Q: The target is a cupin type-1 domain-containing protein from Gluconobacter, with this sequence: MSPGNISKKHFASSALLLCTTLIVTPLTHSAPVPTEPAPDQSAVTVIPGSDAVKWQPAPVMFPHGTKMAILTGDTSKPGPFTLRVMMPSGSFIPPHTHNLDEMLTVISGDIQHFVGQSLATTQQRHLGPGGFVHLPVNVPHAIKAGSQGAVLQVSGMGPFSMTYVNPQDDPRNTGR

The starting design is a 77-residue minibinder: GDDDDDELSPSLEFMLAMLEAILRRIRRARRLLASGNHSPEERRKLRAQLEKDREEFAAAMRKFARRLREERRRRRQ

Predicted complex (target, then binder):
Amino acid sequence: MSPGNISKKHFASSALLLCTTLIVTPLTHSAPVPTEPAPDQSAVTVIPGSDAVKWQPAPVMFPHGTKMAILTGDTSKPGPFTLRVMMPSGSFIPPHTHNLDEMLTVISGDIQHFVGQSLATTQQRHLGPGGFVHLPVNVPHAIKAGSQGAVLQVSGMGPFSMTYVNPQDDPRNTGR
Amino acid sequence: GDDDDDELSPSLEFMLAMLEAILRRIRRARRLLASGNHSPEERRKLRAQLEKDREEFAAAMRKFARRLREERRRRRQ
Repeated sequence: MSPGNISKKHFASSALLLCTTLIVTPLTHSAPVPTEPAPDQSAVTVIPGSDAVKWQPAPVMFPHGTKMAILTGDTSKPGPFTLRVMMPSGSFIPPHTHNLDEMLTVISGDIQHFVGQSLATTQQRHLGPGGFVHLPVNVPHAIKAGSQGAVLQVSGMGPFSMTYVNPQDDPRNTGR
Repeated sequence: GDDDDDELSPSLEFMLAMLEAILRRIRRARRLLASGNHSPEERRKLRAQLEKDREEFAAAMRKFARRLREERRRRRQ
């Protein structure tokens, strides 16, 4: 004879066993499946100082002698990037635009920064170390480095592009 | 000639770089027009661009000269 019908009297024993089984089968206590990956410490980028920057020749749309270092991200793809540009002494980047909001900081040296496409405007500023520009998308600007050159840091949401207002000012078009 | 007190400021050196860029465009357009190897439509576009650049150069030169006079005046005071 099975005592299974003994839950008879006050369901109290059966209710107690059911409460115990519900607690032991914790469907309500299933650990949440993480919906986010764990933080990836190996993705951290650290540049301790200027001498740790790995310089390479800048892309050919930049004036001769310009160097570039990508600190993080991929300038050819969508997503955040940070790069540095080393402008030689007196180097001039004629009026151009970008397909992104450019965040530009002067790291060292100095520049003359001009907003516009011709000297008809008067928005020219001298920027030293710590100087900053937020350049909205498609707003033209031009930059000339001082006698000691300049190092600029540029951040944005890629891809990074550069279009000269006058195509003949593009170094790729010199002579043609 | 030795260096003098009339060295160009960084602001004026920037303006000079802009003028030099325009002048290079003008010289290029003149060379292409002189070569004679273009269709009539291409020549019309080159001439229109040349006139635009010449007007821009003249306006930029006036602004440069004005700024130069202003900076020289400040030095004397």

How does it sit on the target?

A: Every structure here is predicted, and the changes in binding come from a model's assessment of those interfaces, not from measurement. The binder's first helix makes most of the contact. Its Phe14, Ala17 and Met18 gather around the target's Phe92, with Phe14 also reaching Phe114, Ala142 and Lys144. At one end, binder Pro10 rests on target Gln112 and binder Ser11 hydrogen-bonds to target Gln124. At the other, binder Arg25 forms a salt bridge with target Asp169. The second helix leans on the target's loop around Leu119.

Q: The first round changes the binder's phenylalanine 14 to leucine, asparagine 37 to glutamate and lysine 63 to valine. What happens?

A: Computed binding stays about level, so the starting design remains the current lead. Leu14 keeps the target's Gln112, Phe114 and Lys144 but no longer reaches Phe92, Gln124 or Ala142. Val63 gives up lysine's hydrogen bonds to the target backbone, and position 37 has no lasting contact either way. Opposing effects could be hidden in the combination.

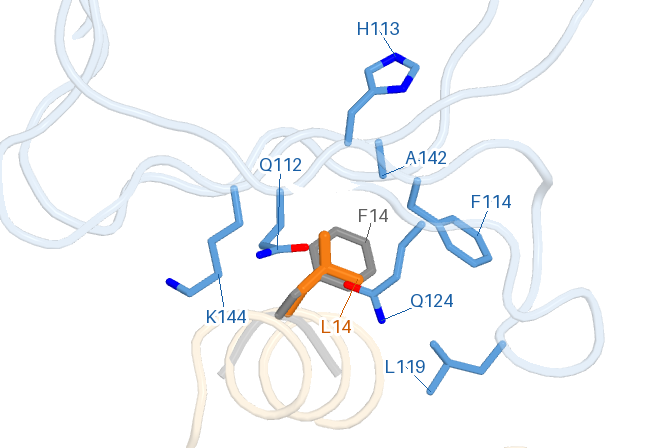
Phenylalanine 14 (gray) to leucine (orange), with target residues in blue, including Gln112, Phe114 and Lys144. Dashes in these pictures mark polar contacts in a single prediction; some don't hold up in repeat predictions, and the text doesn't count them.

Q: What about arginine 67 to glutamine?

A: It is predicted to make little difference and is not kept. Arg67, on the second helix, has no steady partner, and glutamine only grazes the target's Gln123.

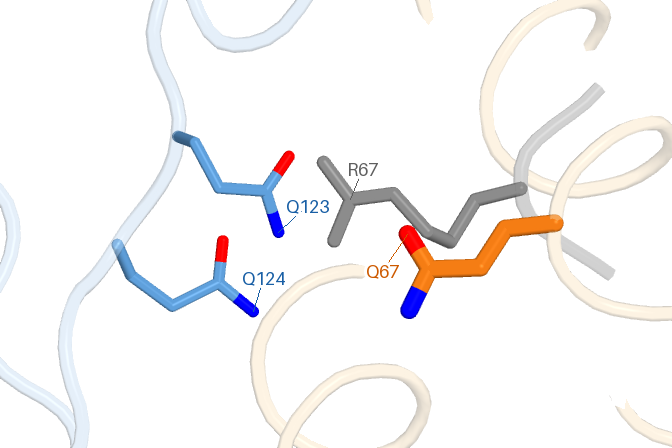
Arginine 67 to glutamine, with target Gln123 and Gln124.

Q: And lysine 63 to valine by itself?

A: This substitution is predicted to boost binding, and the variant becomes the current lead. The hydrogen bonds to the backbone of target Leu119 and Thr121 disappear, but valine still lies against Leu119, and binder Phe14 gains contact with target Leu119 and Ile143. A compact nonpolar group may suit this spot better than a flexible, charged one. The other substitutions in the first round apparently offset that benefit.

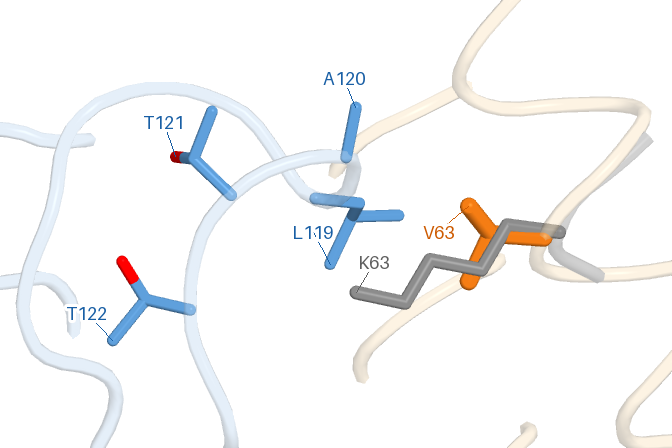
Lysine 63 to valine, with target Leu119, Ala120, Thr121 and Thr122.

Q: How does glutamine 49 to arginine fare?

A: Predicted binding hardly moves, and the current lead stands. From the second helix, glutamine brushes the target's Asn166 and Gln168. The longer arginine settles against Gln168, to no evident advantage.

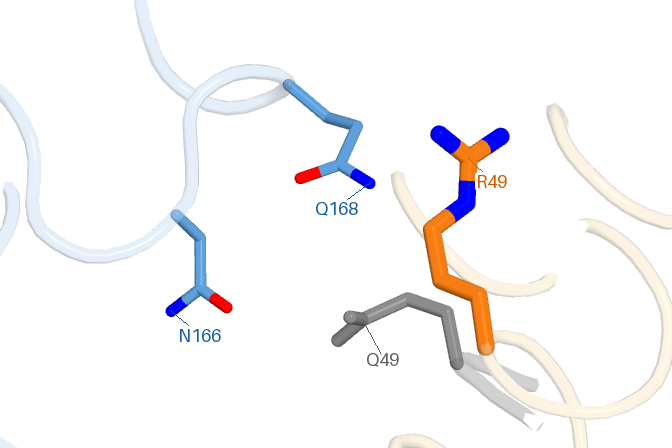
Glutamine 49 to arginine, with target Asn166 and Gln168.

Q: What does arginine 28 to glutamine do?

A: It leaves computed binding much the same, so Arg28 stays. Arginine lies along the target's Gln168 and Arg176 and hydrogen-bonds to the Arg176 backbone. Glutamine bonds to the backbone of target Asn173 instead, so one polar contact may stand in for another.

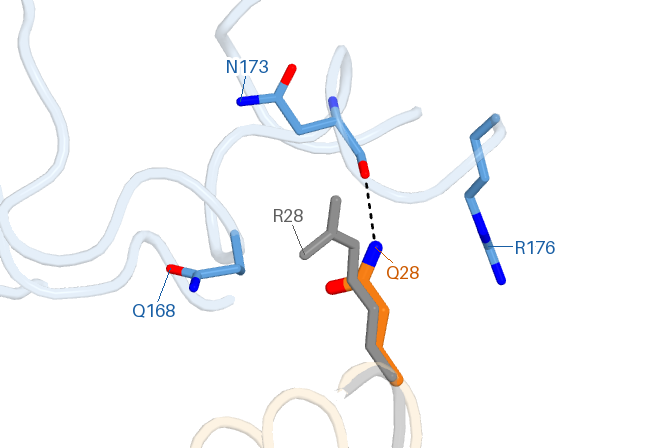
Arginine 28 to glutamine, with target Gln168, Asn173 and Arg176.

Q: And proline 10 to threonine?

A: Computed binding goes down sharply, and proline is retained. Threonine still touches the target's Gln112 and even adds a hydrogen bond to it, while binder Phe14 loses target Ile143. Those contacts hardly explain so large a drop. Proline's rigid ring may help set the start of the helix and position the residues that follow.

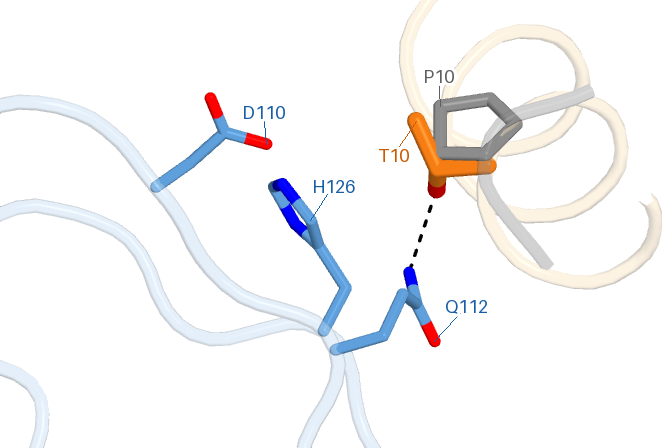
Proline 10 to threonine, with target Asp110, Gln112 and His126.

Q: The next round combines serine 11 to alanine, arginine 28 to glycine and leucine 32 to glutamate. What is the result?

A: The set is predicted to impair binding severely and is discarded. Ala11 keeps the backbone hydrogen bond to target Gln124 but lacks the hydroxyl for the side-chain one. Gly28 loses target Arg176, and binder Arg25 sits less snugly on target Asp169. Position 32 has no steady contact before or after. The missing hydroxyl could matter, as could glycine's tendency to loosen a helix, but the round cannot separate them.

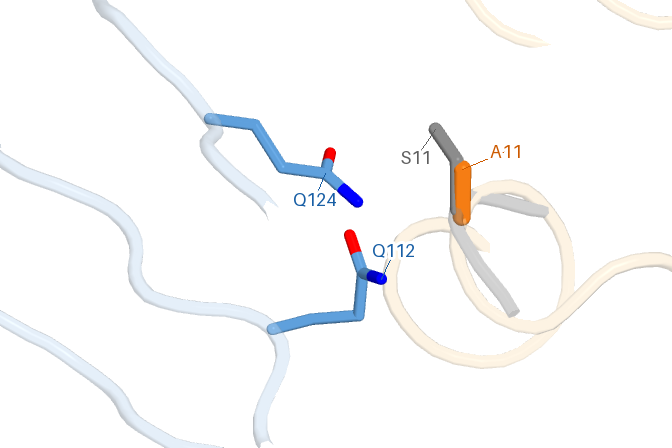
Serine 11 to alanine, with target Gln112 and Gln124.

Q: What about alanine 21 to phenylalanine, alanine 60 to glycine and arginine 67 to glutamine?

A: Computed binding goes up, and all three join Val63 in the current lead. Ala21 scarcely reaches the target, whereas the phenyl ring lies against its Phe92, Pro94 and Asp169. Gly60 has less contact with target Leu119, which binder Leu19 now meets, and Gln67 has no steady partner. Filling the space beside Phe92 is a plausible source of the gain, though Phe21 is not tested alone.

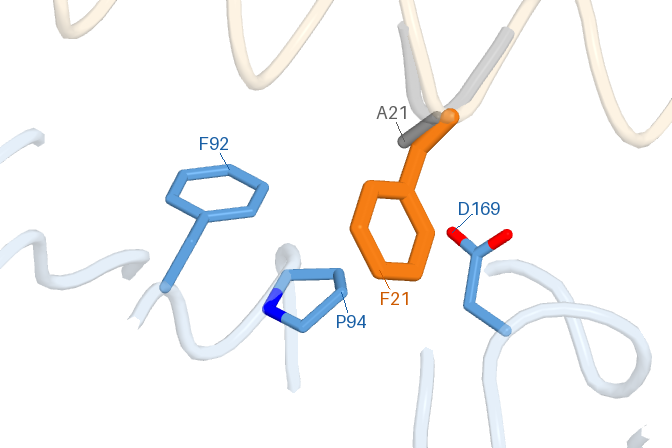
Alanine 21 to phenylalanine, with target Phe92, Pro94 and Asp169.

Q: What comes of alanine 29 to asparagine?

A: No appreciable change in binding is predicted, and alanine stays. Asparagine hydrogen-bonds to target Gln168 where alanine has no partner, and binder Arg28 gains a bond to the backbone of target Asn173. Such bonds may gain little because they replace bonds to water.

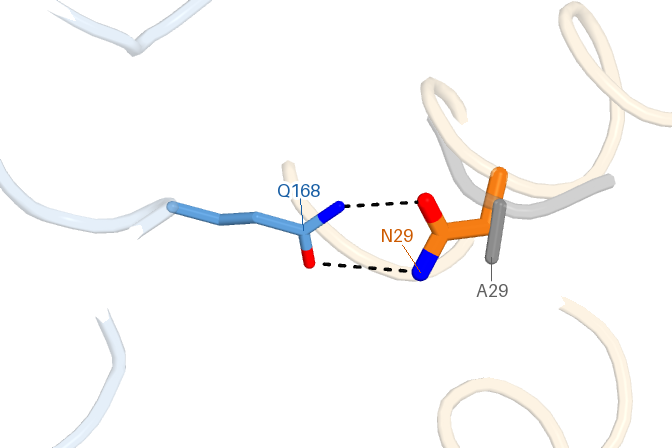
Alanine 29 to asparagine, with target Gln168.

Q: And phenylalanine 14 to isoleucine, together with phenylalanine 21 to alanine and alanine 29 to asparagine?

A: Computed binding holds roughly steady, so the current lead is unchanged. Ile14 keeps the target's Phe92, Gln112, Ile143 and Lys144, Ala21 gives up the ring's packing, and Asn29 again bonds to target Gln168. Losing Phe21 costs little in this company, which cautions against crediting it with the whole earlier gain.

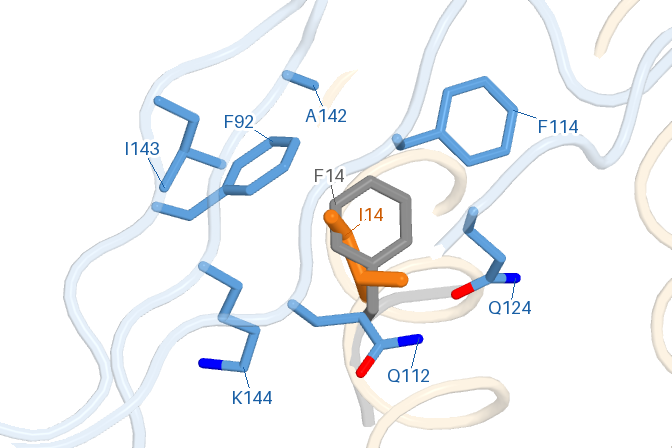
Phenylalanine 14 to isoleucine, with target residues including Phe92, Gln112, Ile143 and Lys144.

Q: What does phenylalanine 14 to isoleucine do alone?

A: Predicted binding is again about even, and Phe14 remains. Isoleucine loses the target's Phe114, Leu119, Gln124 and Ala142, and binder Ser11 loses its backbone bond to Gln124 while keeping its side-chain bond. New contacts, binder Pro10 with target His126 and binder Glu13 with target Lys144, may compensate. The site seems to accept a nonpolar side chain without a ring.

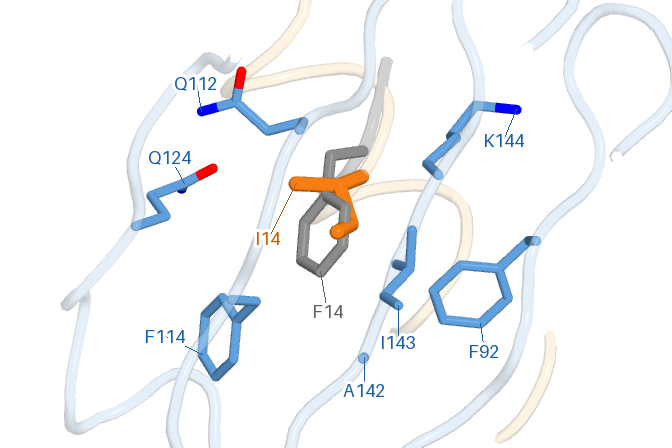
Phenylalanine 14 to isoleucine, with target residues including Phe114, Gln124 and Ala142.

Q: How about phenylalanine 14 to tyrosine, leucine 32 to serine and valine 63 to alanine?

A: Together they are predicted to diminish binding greatly, and none is kept. Tyr14 hydrogen-bonds to the backbone of target Ser118 but leaves Gln112, Gln124 and the strand from Ala142 to Lys144. Binder Ser11 loses its side-chain bond to target Gln124, and positions 32 and 63 lose their faint contacts. Satisfying tyrosine's hydroxyl may pull the ring out of place, although the other substitutions could contribute.

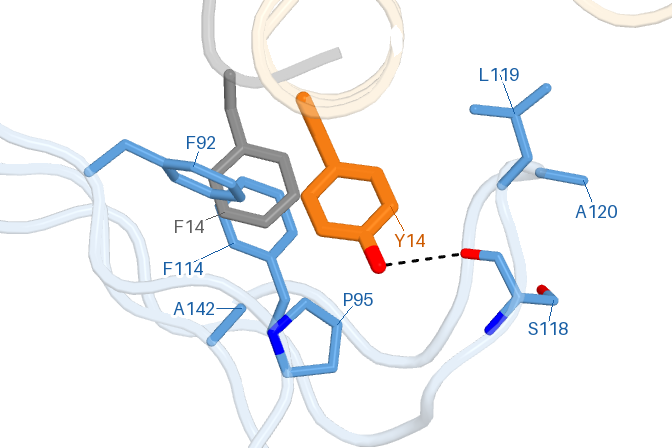
Phenylalanine 14 to tyrosine, with target residues including Phe92, Phe114, Ser118 and Leu119.

Q: What does glutamine 49 to arginine do on the current lead?

A: Once more, computed binding barely shifts, and glutamine stays. Here Gln49 hydrogen-bonds to target Asn166, while arginine only skims target Gln168. That bond appears dispensable.

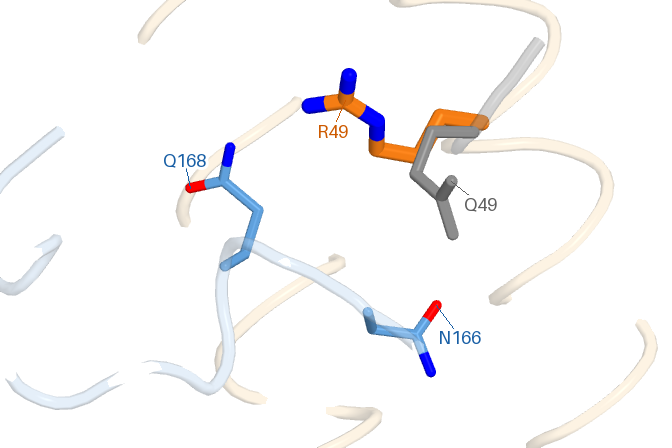
Glutamine 49 to arginine, beside target Asn166 and Gln168.

Q: And phenylalanine 14 to histidine, phenylalanine 21 to methionine and arginine 25 to glutamine?

A: Computed binding goes down steeply, leaving the current lead in place. The variant cannot be placed reliably on the target, so its contacts are unknown. Histidine brings polarity to the site beside target Phe92 and Phe114, methionine replaces the ring on target Pro94, and glutamine cannot form a salt bridge with target Asp169. Any of these might contribute.

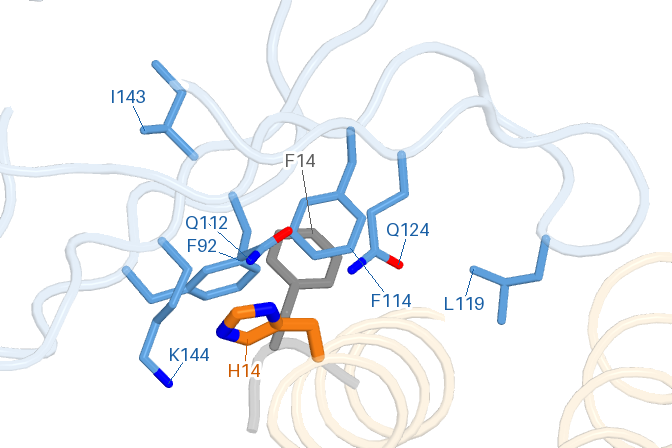
Phenylalanine 14 to histidine, with target residues including Phe92, Phe114 and Ile143.

Q: What about phenylalanine 14 to tyrosine, leucine 19 to histidine and arginine 25 to isoleucine?

A: This combination is predicted to impair binding heavily and is dropped. It too yields no trustworthy binding arrangement. It adds a hydroxyl at position 14, replaces a nonpolar neighbor of target Leu119 and removes the charge facing target Asp169. Both unplaced variants make position 14 more polar and remove Arg25, a suggestive pattern that isolates neither change.

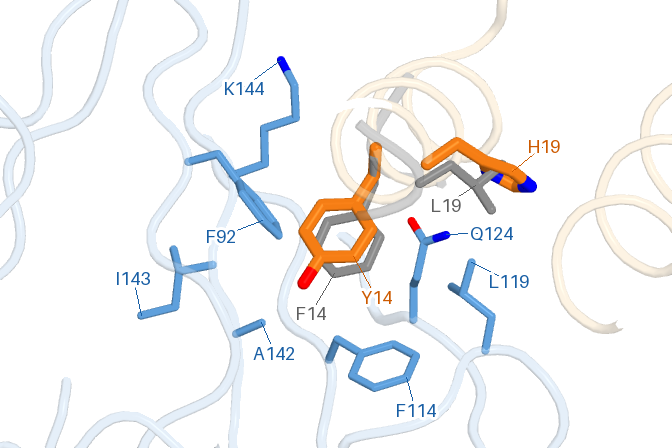
Phenylalanine 14 to tyrosine and leucine 19 to histidine, laid onto the earlier design's pose, with target residues including Phe92, Phe114 and Leu119.

Q: Which design comes out best overall?

A: The one carrying alanine 21 to phenylalanine, alanine 60 to glycine, lysine 63 to valine and arginine 67 to glutamine. Together these are predicted to improve binding over the start, and the interface is modelled with confidence. Its sequence is: GDDDDDELSPSLEFMLAMLEFILRRIRRARRLLASGNHSPEERRKLRAQLEKDREEFAAGMRVFARQLREERRRRRQ

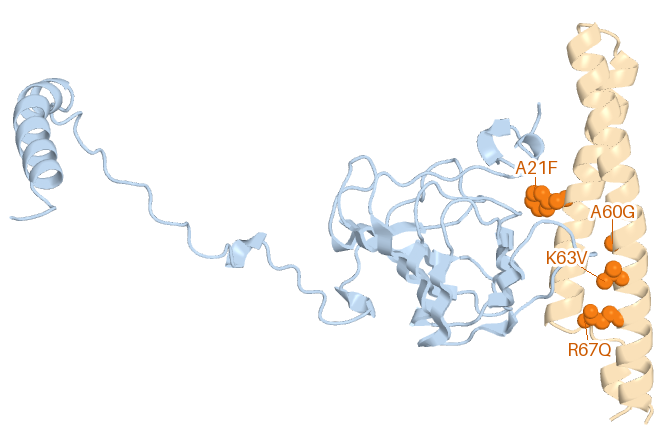
The whole final complex, with the target pale blue, the binder pale orange and the side chains that differ from the start as orange spheres.

Q: So what does this target want from a binder?

A: The predictions favor a nonpolar helix face over the target's Phe92, Phe114 and Leu119. Binder position 14 is central, with phenylalanine or isoleucine serving about equally, and Ala17 and Met18 lie alongside. Phe21 extends that face but is not always needed. Binder Met15 and Leu19 cover target Leu119, and nearby, valine is favored over lysine at position 63.

At the ends of that face, the predictions favor keeping the binder's Pro10 and, less certainly, the Ser11 hydroxyl for target Gln124 and the Arg25 charge for target Asp169. They disfavor threonine at position 10 and combinations that put tyrosine or histidine at 14 or glycine at 28. Adding or exchanging polar contacts at binder positions 28, 29 and 49 brings no clear predicted gain.